Designing a minibinder against an Actinomycetes cytidine deaminase

The starting design is a 63-residue minibinder that lays its first helix across a helix, neighbouring strands and loops of the target, a cytidine deaminase from Actinomycetes. All structures and changes in binding described here come from computation, not experiment.

Target sequence: MTQVPDSVDWELLRGEAVAVCARAYVPYSRFPVGVAALTTRGRILTGCNVENAAYGVVLCAECGLVSSLYGTGESRGDGPVLDHEAERELLVALSCVDGNGTPITPCGRCRQLLFEHASPDMLIEMDGGPPLPLTDLLPHAFGAPNLGAVATAAATLKGDS

Starting design: SKLKKRIGREMLAPLYPRKRIPYEFLLQNEGNDDVAAEKAMAQTMYDETSAMIAEVKRIYLGQ

The binder's Tyr16, Lys19 and Arg20 face the target's helix around Glu11, Leu12 and Glu16. Further along, its Tyr23, Glu24, Leu27 and Gln28 meet the target's loop at Ser7 and Asp9 and its strands at Leu38 and Gly42 to Ile44. The binder's second helix adds Tyr46 and Lys57. Each round swaps binder residues in the working design, the best so far, and is compared with it.

1. What happens when Pro14 goes to Glu and Leu27 to Trp, given that Pro14 has no lasting target contact and Leu27 rests on the target's Leu38 and Gly42? The pair is predicted to bind better and enters the working design. Trp27 keeps those contacts and reaches the target's Val4 and Pro5, while Glu14 stays clear. The wider contact may help, as may removing a proline from a helix.

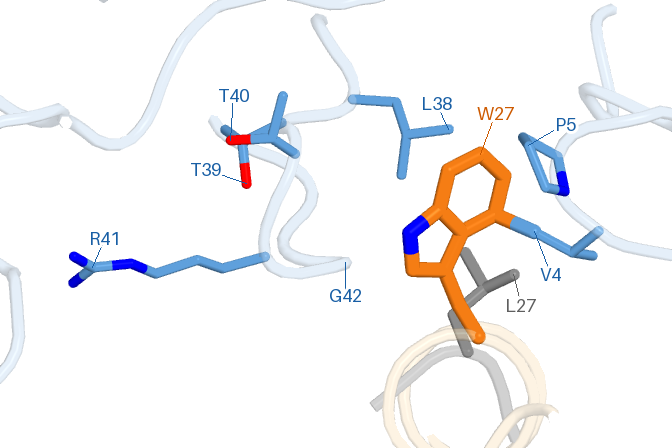
Leu27 to Trp near the target's Val4, Pro5, Leu38 and Gly42, with the old side chain gray, the new one orange and target residues blue. Here and below, any dashes link polar atoms that lie close in one sampled model; only those that persist from model to model count as bonds in the text.

2. Tyr46 hydrogen-bonds to the target's Asp9. How does Tyr46 to His fare? It is predicted to bind far worse and is dropped. His46 keeps the bond and touches the target's Val4, but Trp27 loses Val4 and Gln28 no longer packs against the target's Gly42. The shorter side chain may shift how the binder sits.

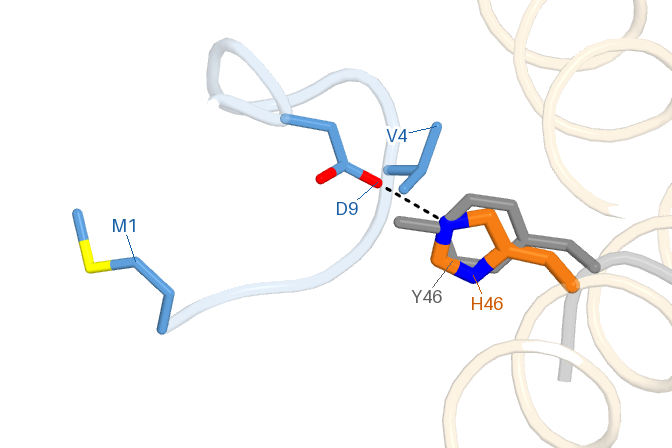
Tyr46 to His beside the target's Val4 and Asp9.

3. Arg20 lies against the target's Leu12 and Ile44 and forms a salt bridge with its Glu16. What follows from Arg20 to Glu? Predicted binding is far worse, with no reliable placement for the binder, so Arg20 stays. The swap probably turns attraction to the target's Glu16 into repulsion.

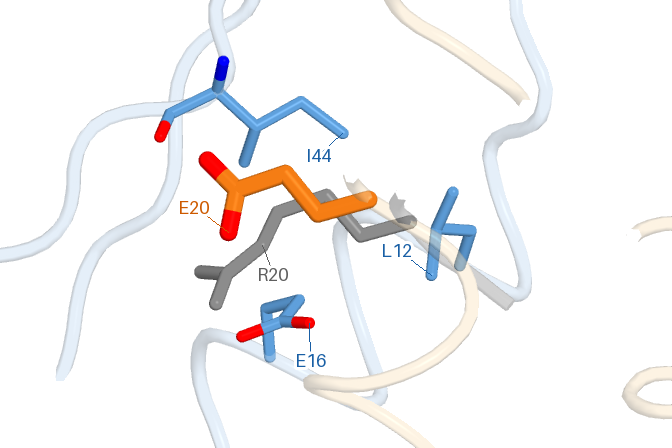
Arg20 to Glu, laid onto the earlier pose, with the target's Leu12, Glu16 and Ile44.

4. Tyr16 sits against the target's Glu11, Leu12 and Gly15. What does Tyr16 to Phe do? This design is predicted to bind better, and Phe16 is carried forward. The ring touches the same residues. The hydroxyl had no hydrogen bond to the target, so removing it may spare the cost of shielding a polar group from water.

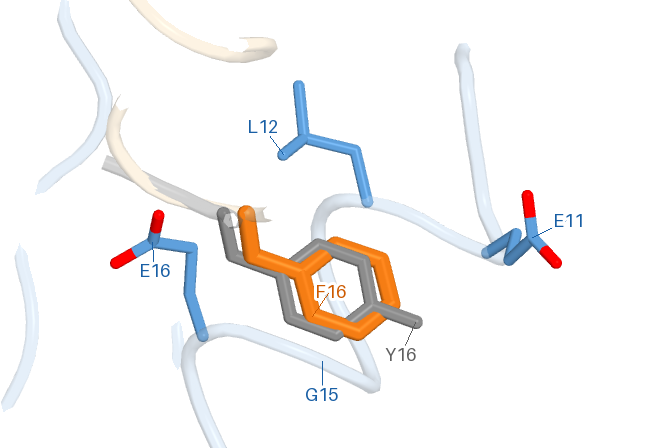
Tyr16 to Phe beside the target's Glu11, Leu12 and Gly15.

5. Pro17 only grazes the target's Glu16, and Trp27 now contacts just its Leu38 and Gly42. What comes of Pro17 to Gly with Trp27 to Leu? Predicted binding is better, and both swaps are kept. Gly17 makes a backbone hydrogen bond to the target's Glu16, and Leu27 holds the same contacts as Trp. Arg20 trades the target's Leu12 for a bond to the Ile44 backbone. Glycine has the backbone NH that proline lacks, a plausible benefit, though neither swap is tested alone.

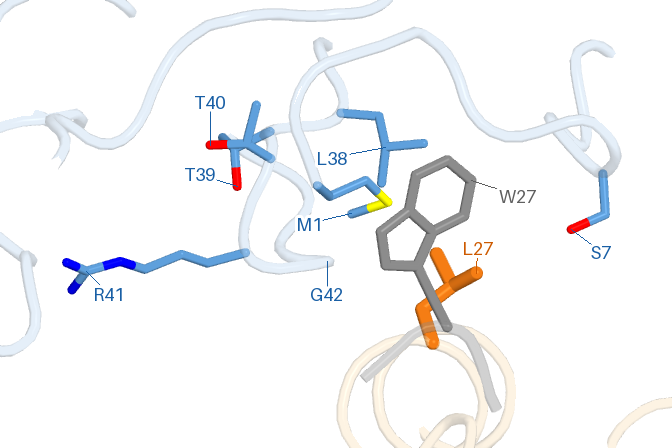
Trp27 to Leu near the target's Leu38 and Gly42.

6. Tyr23 hydrogen-bonds to the target's backbone at Ser7 and Asp9 and nestles against Asp9, Leu12 and Ile44, while Ile53 just brushes the target's Glu11. How do Tyr23 to Phe and Ile53 to Tyr fare? The pair is predicted to bind far worse and is discarded. Its position on the target is uncertain. Phe lacks the hydroxyl for those bonds, and the bulkier Tyr53 could also interfere.

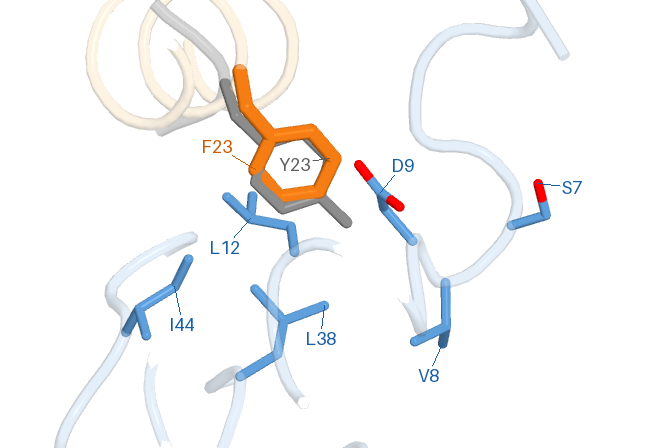
Tyr23 to Phe among the target's Ser7, Asp9, Leu12 and Ile44.

7. Glu24 leans on the target's Arg43 and hydrogen-bonds to its Ile44 backbone, and Tyr46 bonds to its Asp9. What about Glu24 to Val with Tyr46 to Lys? No dependable complex emerges, and with predicted binding far worse, neither is kept. Valine's side chain cannot hydrogen-bond and lysine lacks tyrosine's rigid ring, so either could be responsible.

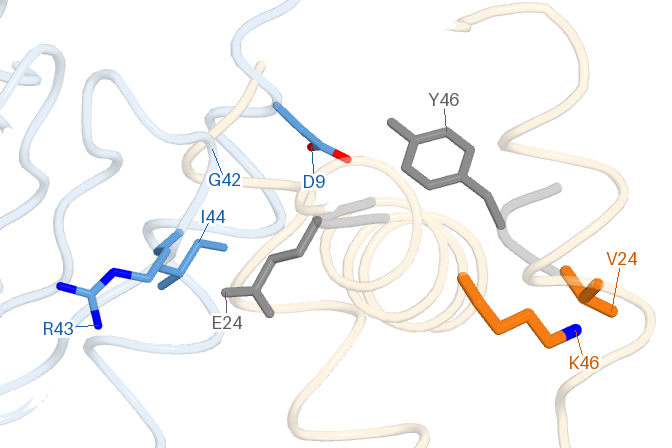
Glu24 to Val and Tyr46 to Lys, laid onto the earlier pose, with the target's Asp9, Arg43 and Ile44.

8. Phe16 covers the target's Glu11, Leu12 and Gly15. What is the effect of Phe16 to Asn? The variant is predicted to bind far worse, so Phe16 remains. Asn16 touches only Leu12, bonding to its backbone. Gly17 loses its bond to the target's Glu16, and Lys19 its salt bridge to the target's Glu11. A small polar group seems a poor substitute for the ring's broad surface.

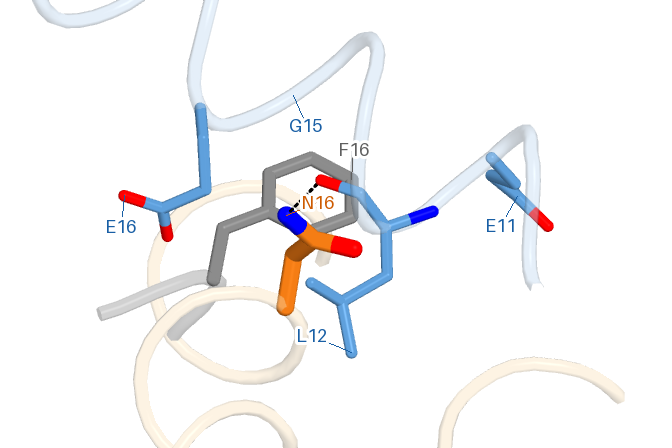
Phe16 to Asn beside the target's Glu11, Leu12 and Gly15.

9. Glu24 meets the target's Arg43 and Ile44, and Lys57 pairs with its Glu11. What if Glu24 goes to His and Lys57 to His? The result is predicted to bind far worse, lacks a trustworthy pose and is set aside. Histidine is mostly uncharged and shaped unlike either residue, so both contacts may suffer.

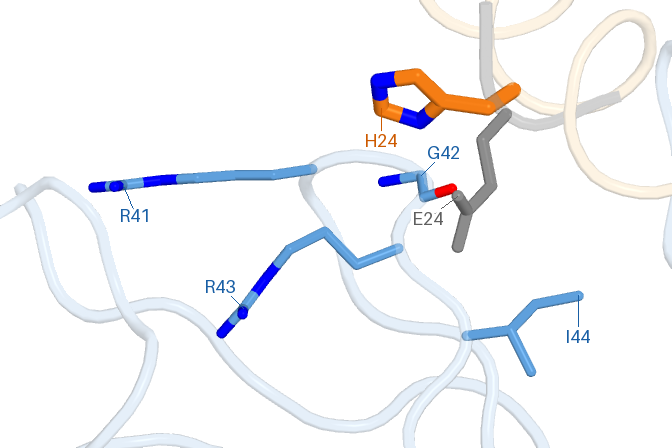
Glu24 to His near the target's Arg43 and Ile44.

10. Lys57 forms a salt bridge with the target's Glu11. Where does Lys57 to Arg lead? Predicted binding turns out far worse, and lysine stays. Arg57 keeps the bridge and Tyr46 gains packing against the target's Asp9, but Lys19 loses its own bridge to Glu11. The larger group may crowd Lys19 out, though the contacts hardly explain so large a drop.

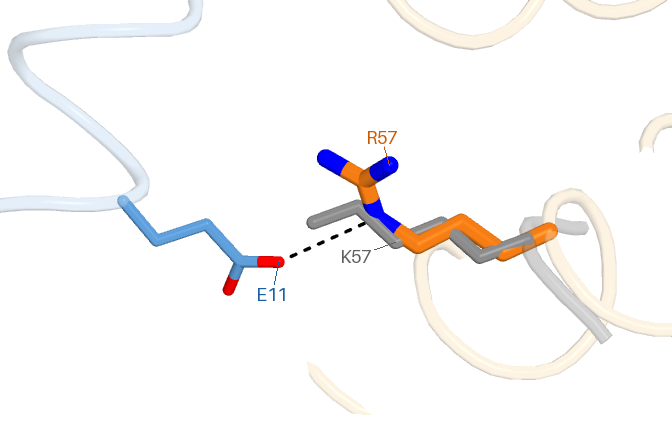
Lys57 to Arg beside the target's Glu11.

11. Phe16 lies on the target's Glu11, Leu12 and Gly15, and Gln28 touches its Gly42 and bonds to that backbone. How do Phe16 to Tyr and Gln28 to Arg perform? Together they are predicted to bind far worse and are dropped. Tyr16 adds a hydrogen bond to the target's Glu11, which Lys19 no longer bridges. Arg28 gives up the backbone bond and pairs with the target's Glu74. The new polar contacts apparently fail to repay the lost ones.

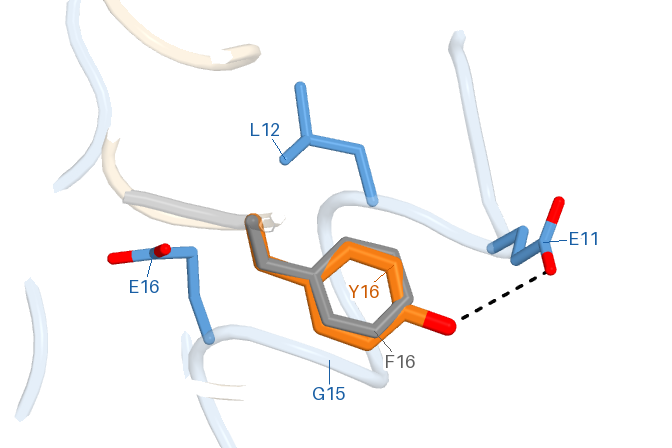
Phe16 to Tyr beside the target's Glu11, Leu12 and Gly15.

12. Glu24 contacts the target's Arg43 and Ile44, and Leu27 its Leu38 and Gly42. What results from Glu24 to Gln with Leu27 to Tyr? This pair is predicted to bind worse and is not adopted. Both new residues keep the old contacts, but Arg20 and Gln28 lose their bonds to the target's backbone at Ile44 and Gly42. The bigger ring or the missing charge may nudge the helix.

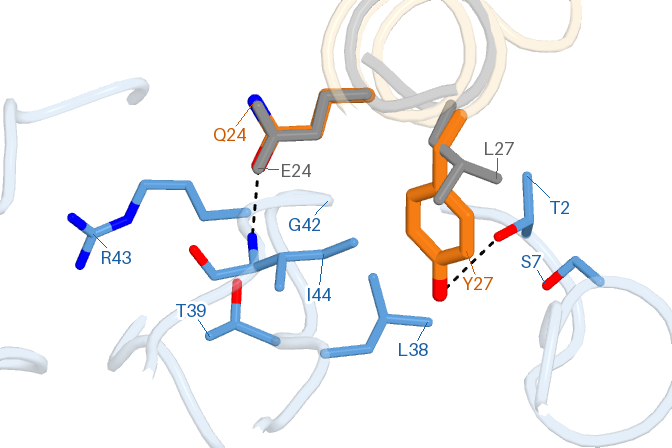
Leu27 to Tyr and Glu24 to Gln near the target's Leu38, Gly42, Arg43 and Ile44.

13. Gln28 bonds to the target's Gly42 backbone, while Ile53 scarcely reaches its Glu11. What do Gln28 to Thr and Ile53 to Val bring? Predicted binding is far worse, with no convincing fit, and both are rejected. Threonine may be too short to reach Gly42, though valine could also alter the binder's own packing.

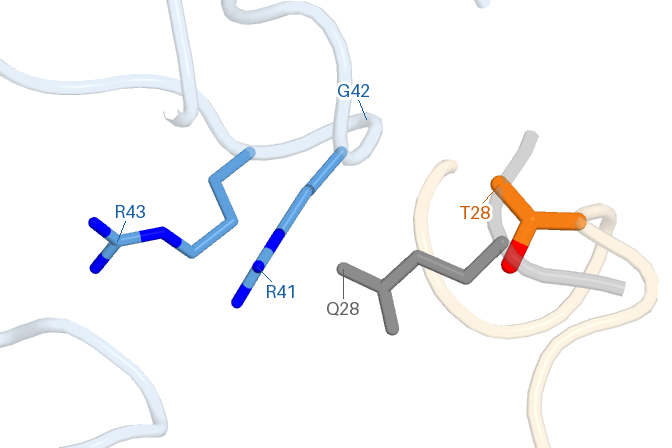
Gln28 to Thr, laid onto the earlier pose, beside the target's Gly42.

14. With Glu24 on the target's Arg43 and Ile44, and Leu27 on its Leu38 and Gly42, how do Glu24 to Asp and Leu27 to Phe fare? The variant cannot be placed reliably and is predicted to bind far worse, so it is discarded. Aspartate keeps the charge but may fall short of the Ile44 backbone. The share owed to Phe27 is unknown.

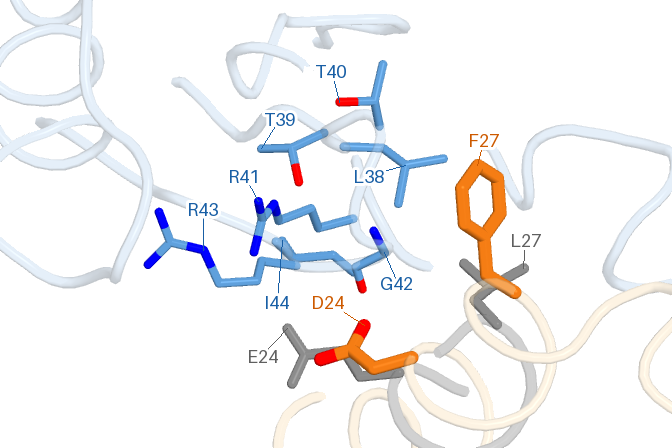
Leu27 to Phe and Glu24 to Asp near the target's Leu38, Gly42, Arg43 and Ile44.

15. Phe16 rests on the target's Glu11, Leu12 and Gly15, and Tyr23 bonds to its backbone at Ser7 and Asp9. What happens with Phe16 to His and Tyr23 to Phe? They are predicted to bind far worse and are left behind. Phe23 adds contact with the target's Leu38 but loses both bonds. His16 and Lys19 lose the target's Glu11, and Gly17 its bond to the target's Glu16. Losses at both sites probably contribute.

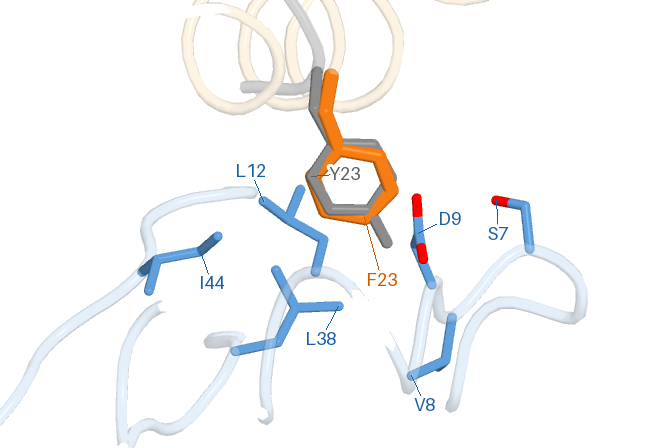
Tyr23 to Phe among the target's Ser7, Asp9, Leu12, Leu38 and Ile44.

16. Tyr46 hydrogen-bonds to the target's Asp9. What does Tyr46 to Arg yield? Predicted binding is far worse and the pose unresolved, so Tyr46 stays. Although arginine could pair with aspartate, this site seems to depend on tyrosine's shape and reach.

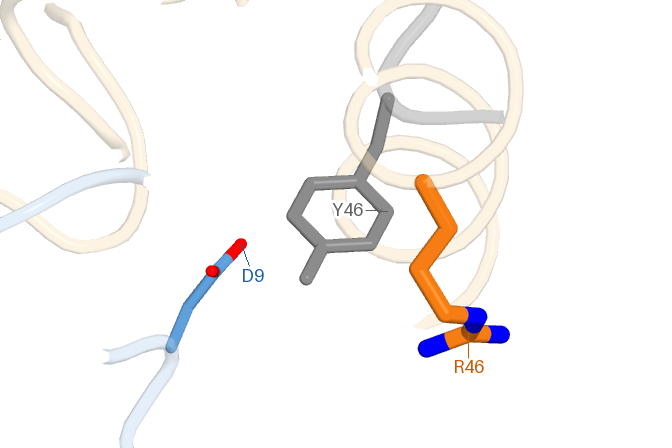
Tyr46 to Arg, laid onto the earlier pose, beside the target's Asp9.

17. Phe16 spans the target's Glu11, Leu12 and Gly15. How does Phe16 to Trp compare? It is predicted to bind worse and is not kept. Trp16 still touches Leu12 and Gly15, but both it and Lys19 lose the target's Glu11. The double ring may be too large to sit as Phe does.

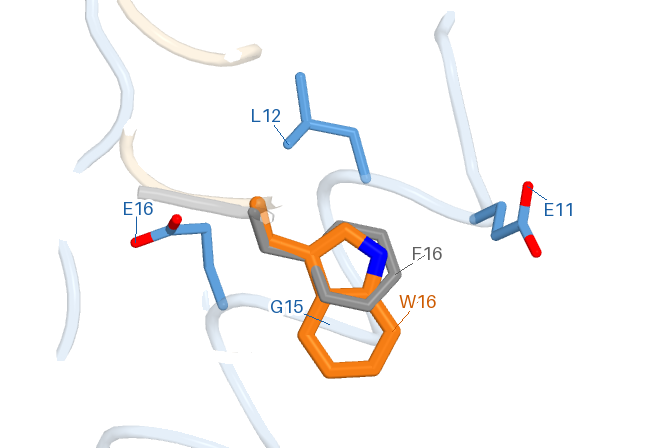
Phe16 to Trp beside the target's Glu11, Leu12 and Gly15.

18. Arg20 bridges to the target's Glu16 and both touches and bonds to its Ile44, while Leu27 meets its Leu38 and Gly42. What follows Arg20 to Gln with Leu27 to Val? The pair is predicted to bind far worse, finds no clear seat and is dropped. Glutamine cannot form the salt bridge, and the shorter valine may leave a gap.

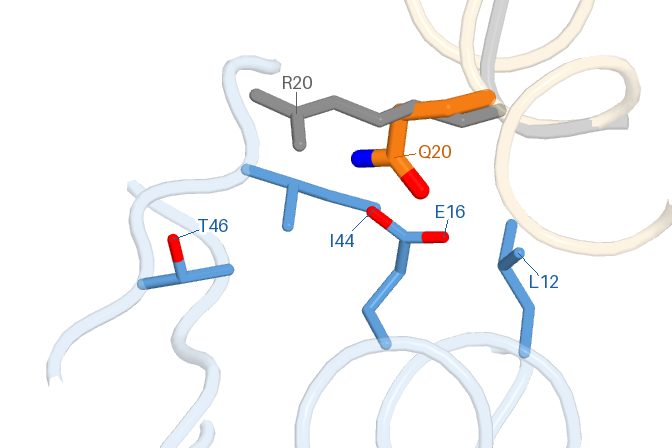
Arg20 to Gln, laid onto the earlier pose, with the target's Glu16 and Ile44.

19. Glu24 lies along the target's Arg43 and bonds to its Ile44 backbone. What does Glu24 to Met do? Predicted binding is far worse, and Glu24 remains. Met24 touches both residues but makes no hydrogen bond, suggesting that nonpolar contact cannot replace that link.

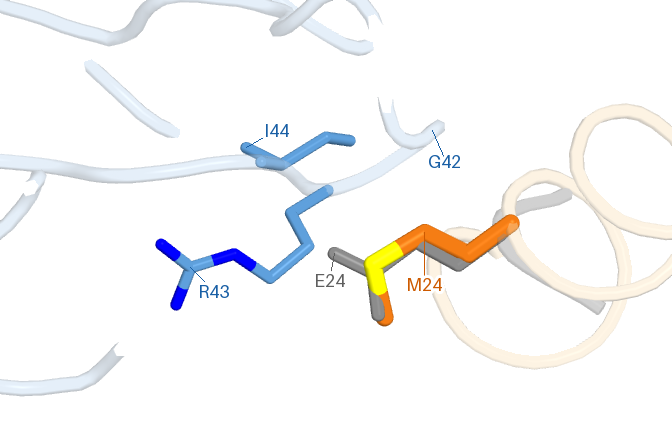
Glu24 to Met near the target's Arg43 and Ile44.

The best design overall comes from round 5 and carries Pro14 to Glu, Tyr16 to Phe and Pro17 to Gly. It is predicted to bind far better than the start, with a confidently modelled interface.

Final design: SKLKKRIGREMLAELFGRKRIPYEFLLQNEGNDDVAAEKAMAQTMYDETSAMIAEVKRIYLGQ

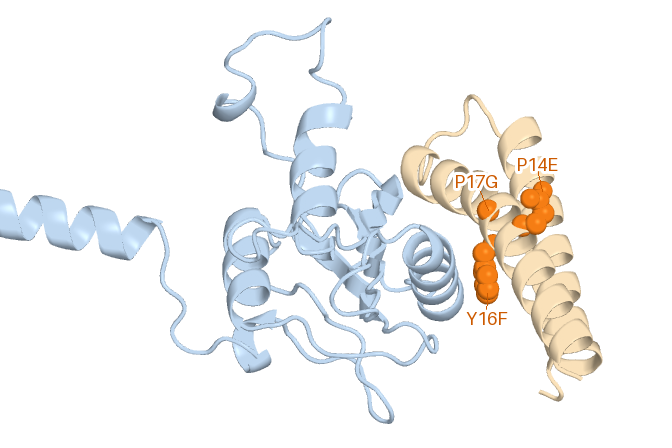
The final complex, with the target pale blue, the binder pale orange and side chains that differ from the start as orange spheres.

Along the target's helix, the predictions favor Phe at binder position 16 over smaller polar groups or larger rings, and Arg20 opposite the target's Glu16. They favor Lys19 bridging to the target's Asp9 and Glu11, with Lys57, not Arg, sharing Glu11. Glu14 and Gly17 in place of prolines also appear helpful, although each arrived with another swap.

At the target's loop and strands, the predictions favor Tyr46 against Asp9 and side chains that hydrogen-bond to the target's backbone: Tyr23 to Ser7 and Asp9, Glu24 to Ile44 and Gln28 to Gly42. Leucine suffices at binder position 27, over the target's Leu38 and Gly42. The evidence for positions 23, 27 and 28 comes only from paired swaps. The changes to avoid, by these predictions, are reversing the charge at position 20, replacing Tyr46 with His or a positive residue, shortening or removing the groups that reach the target's backbone, and displacing Lys19 from the target's Glu11.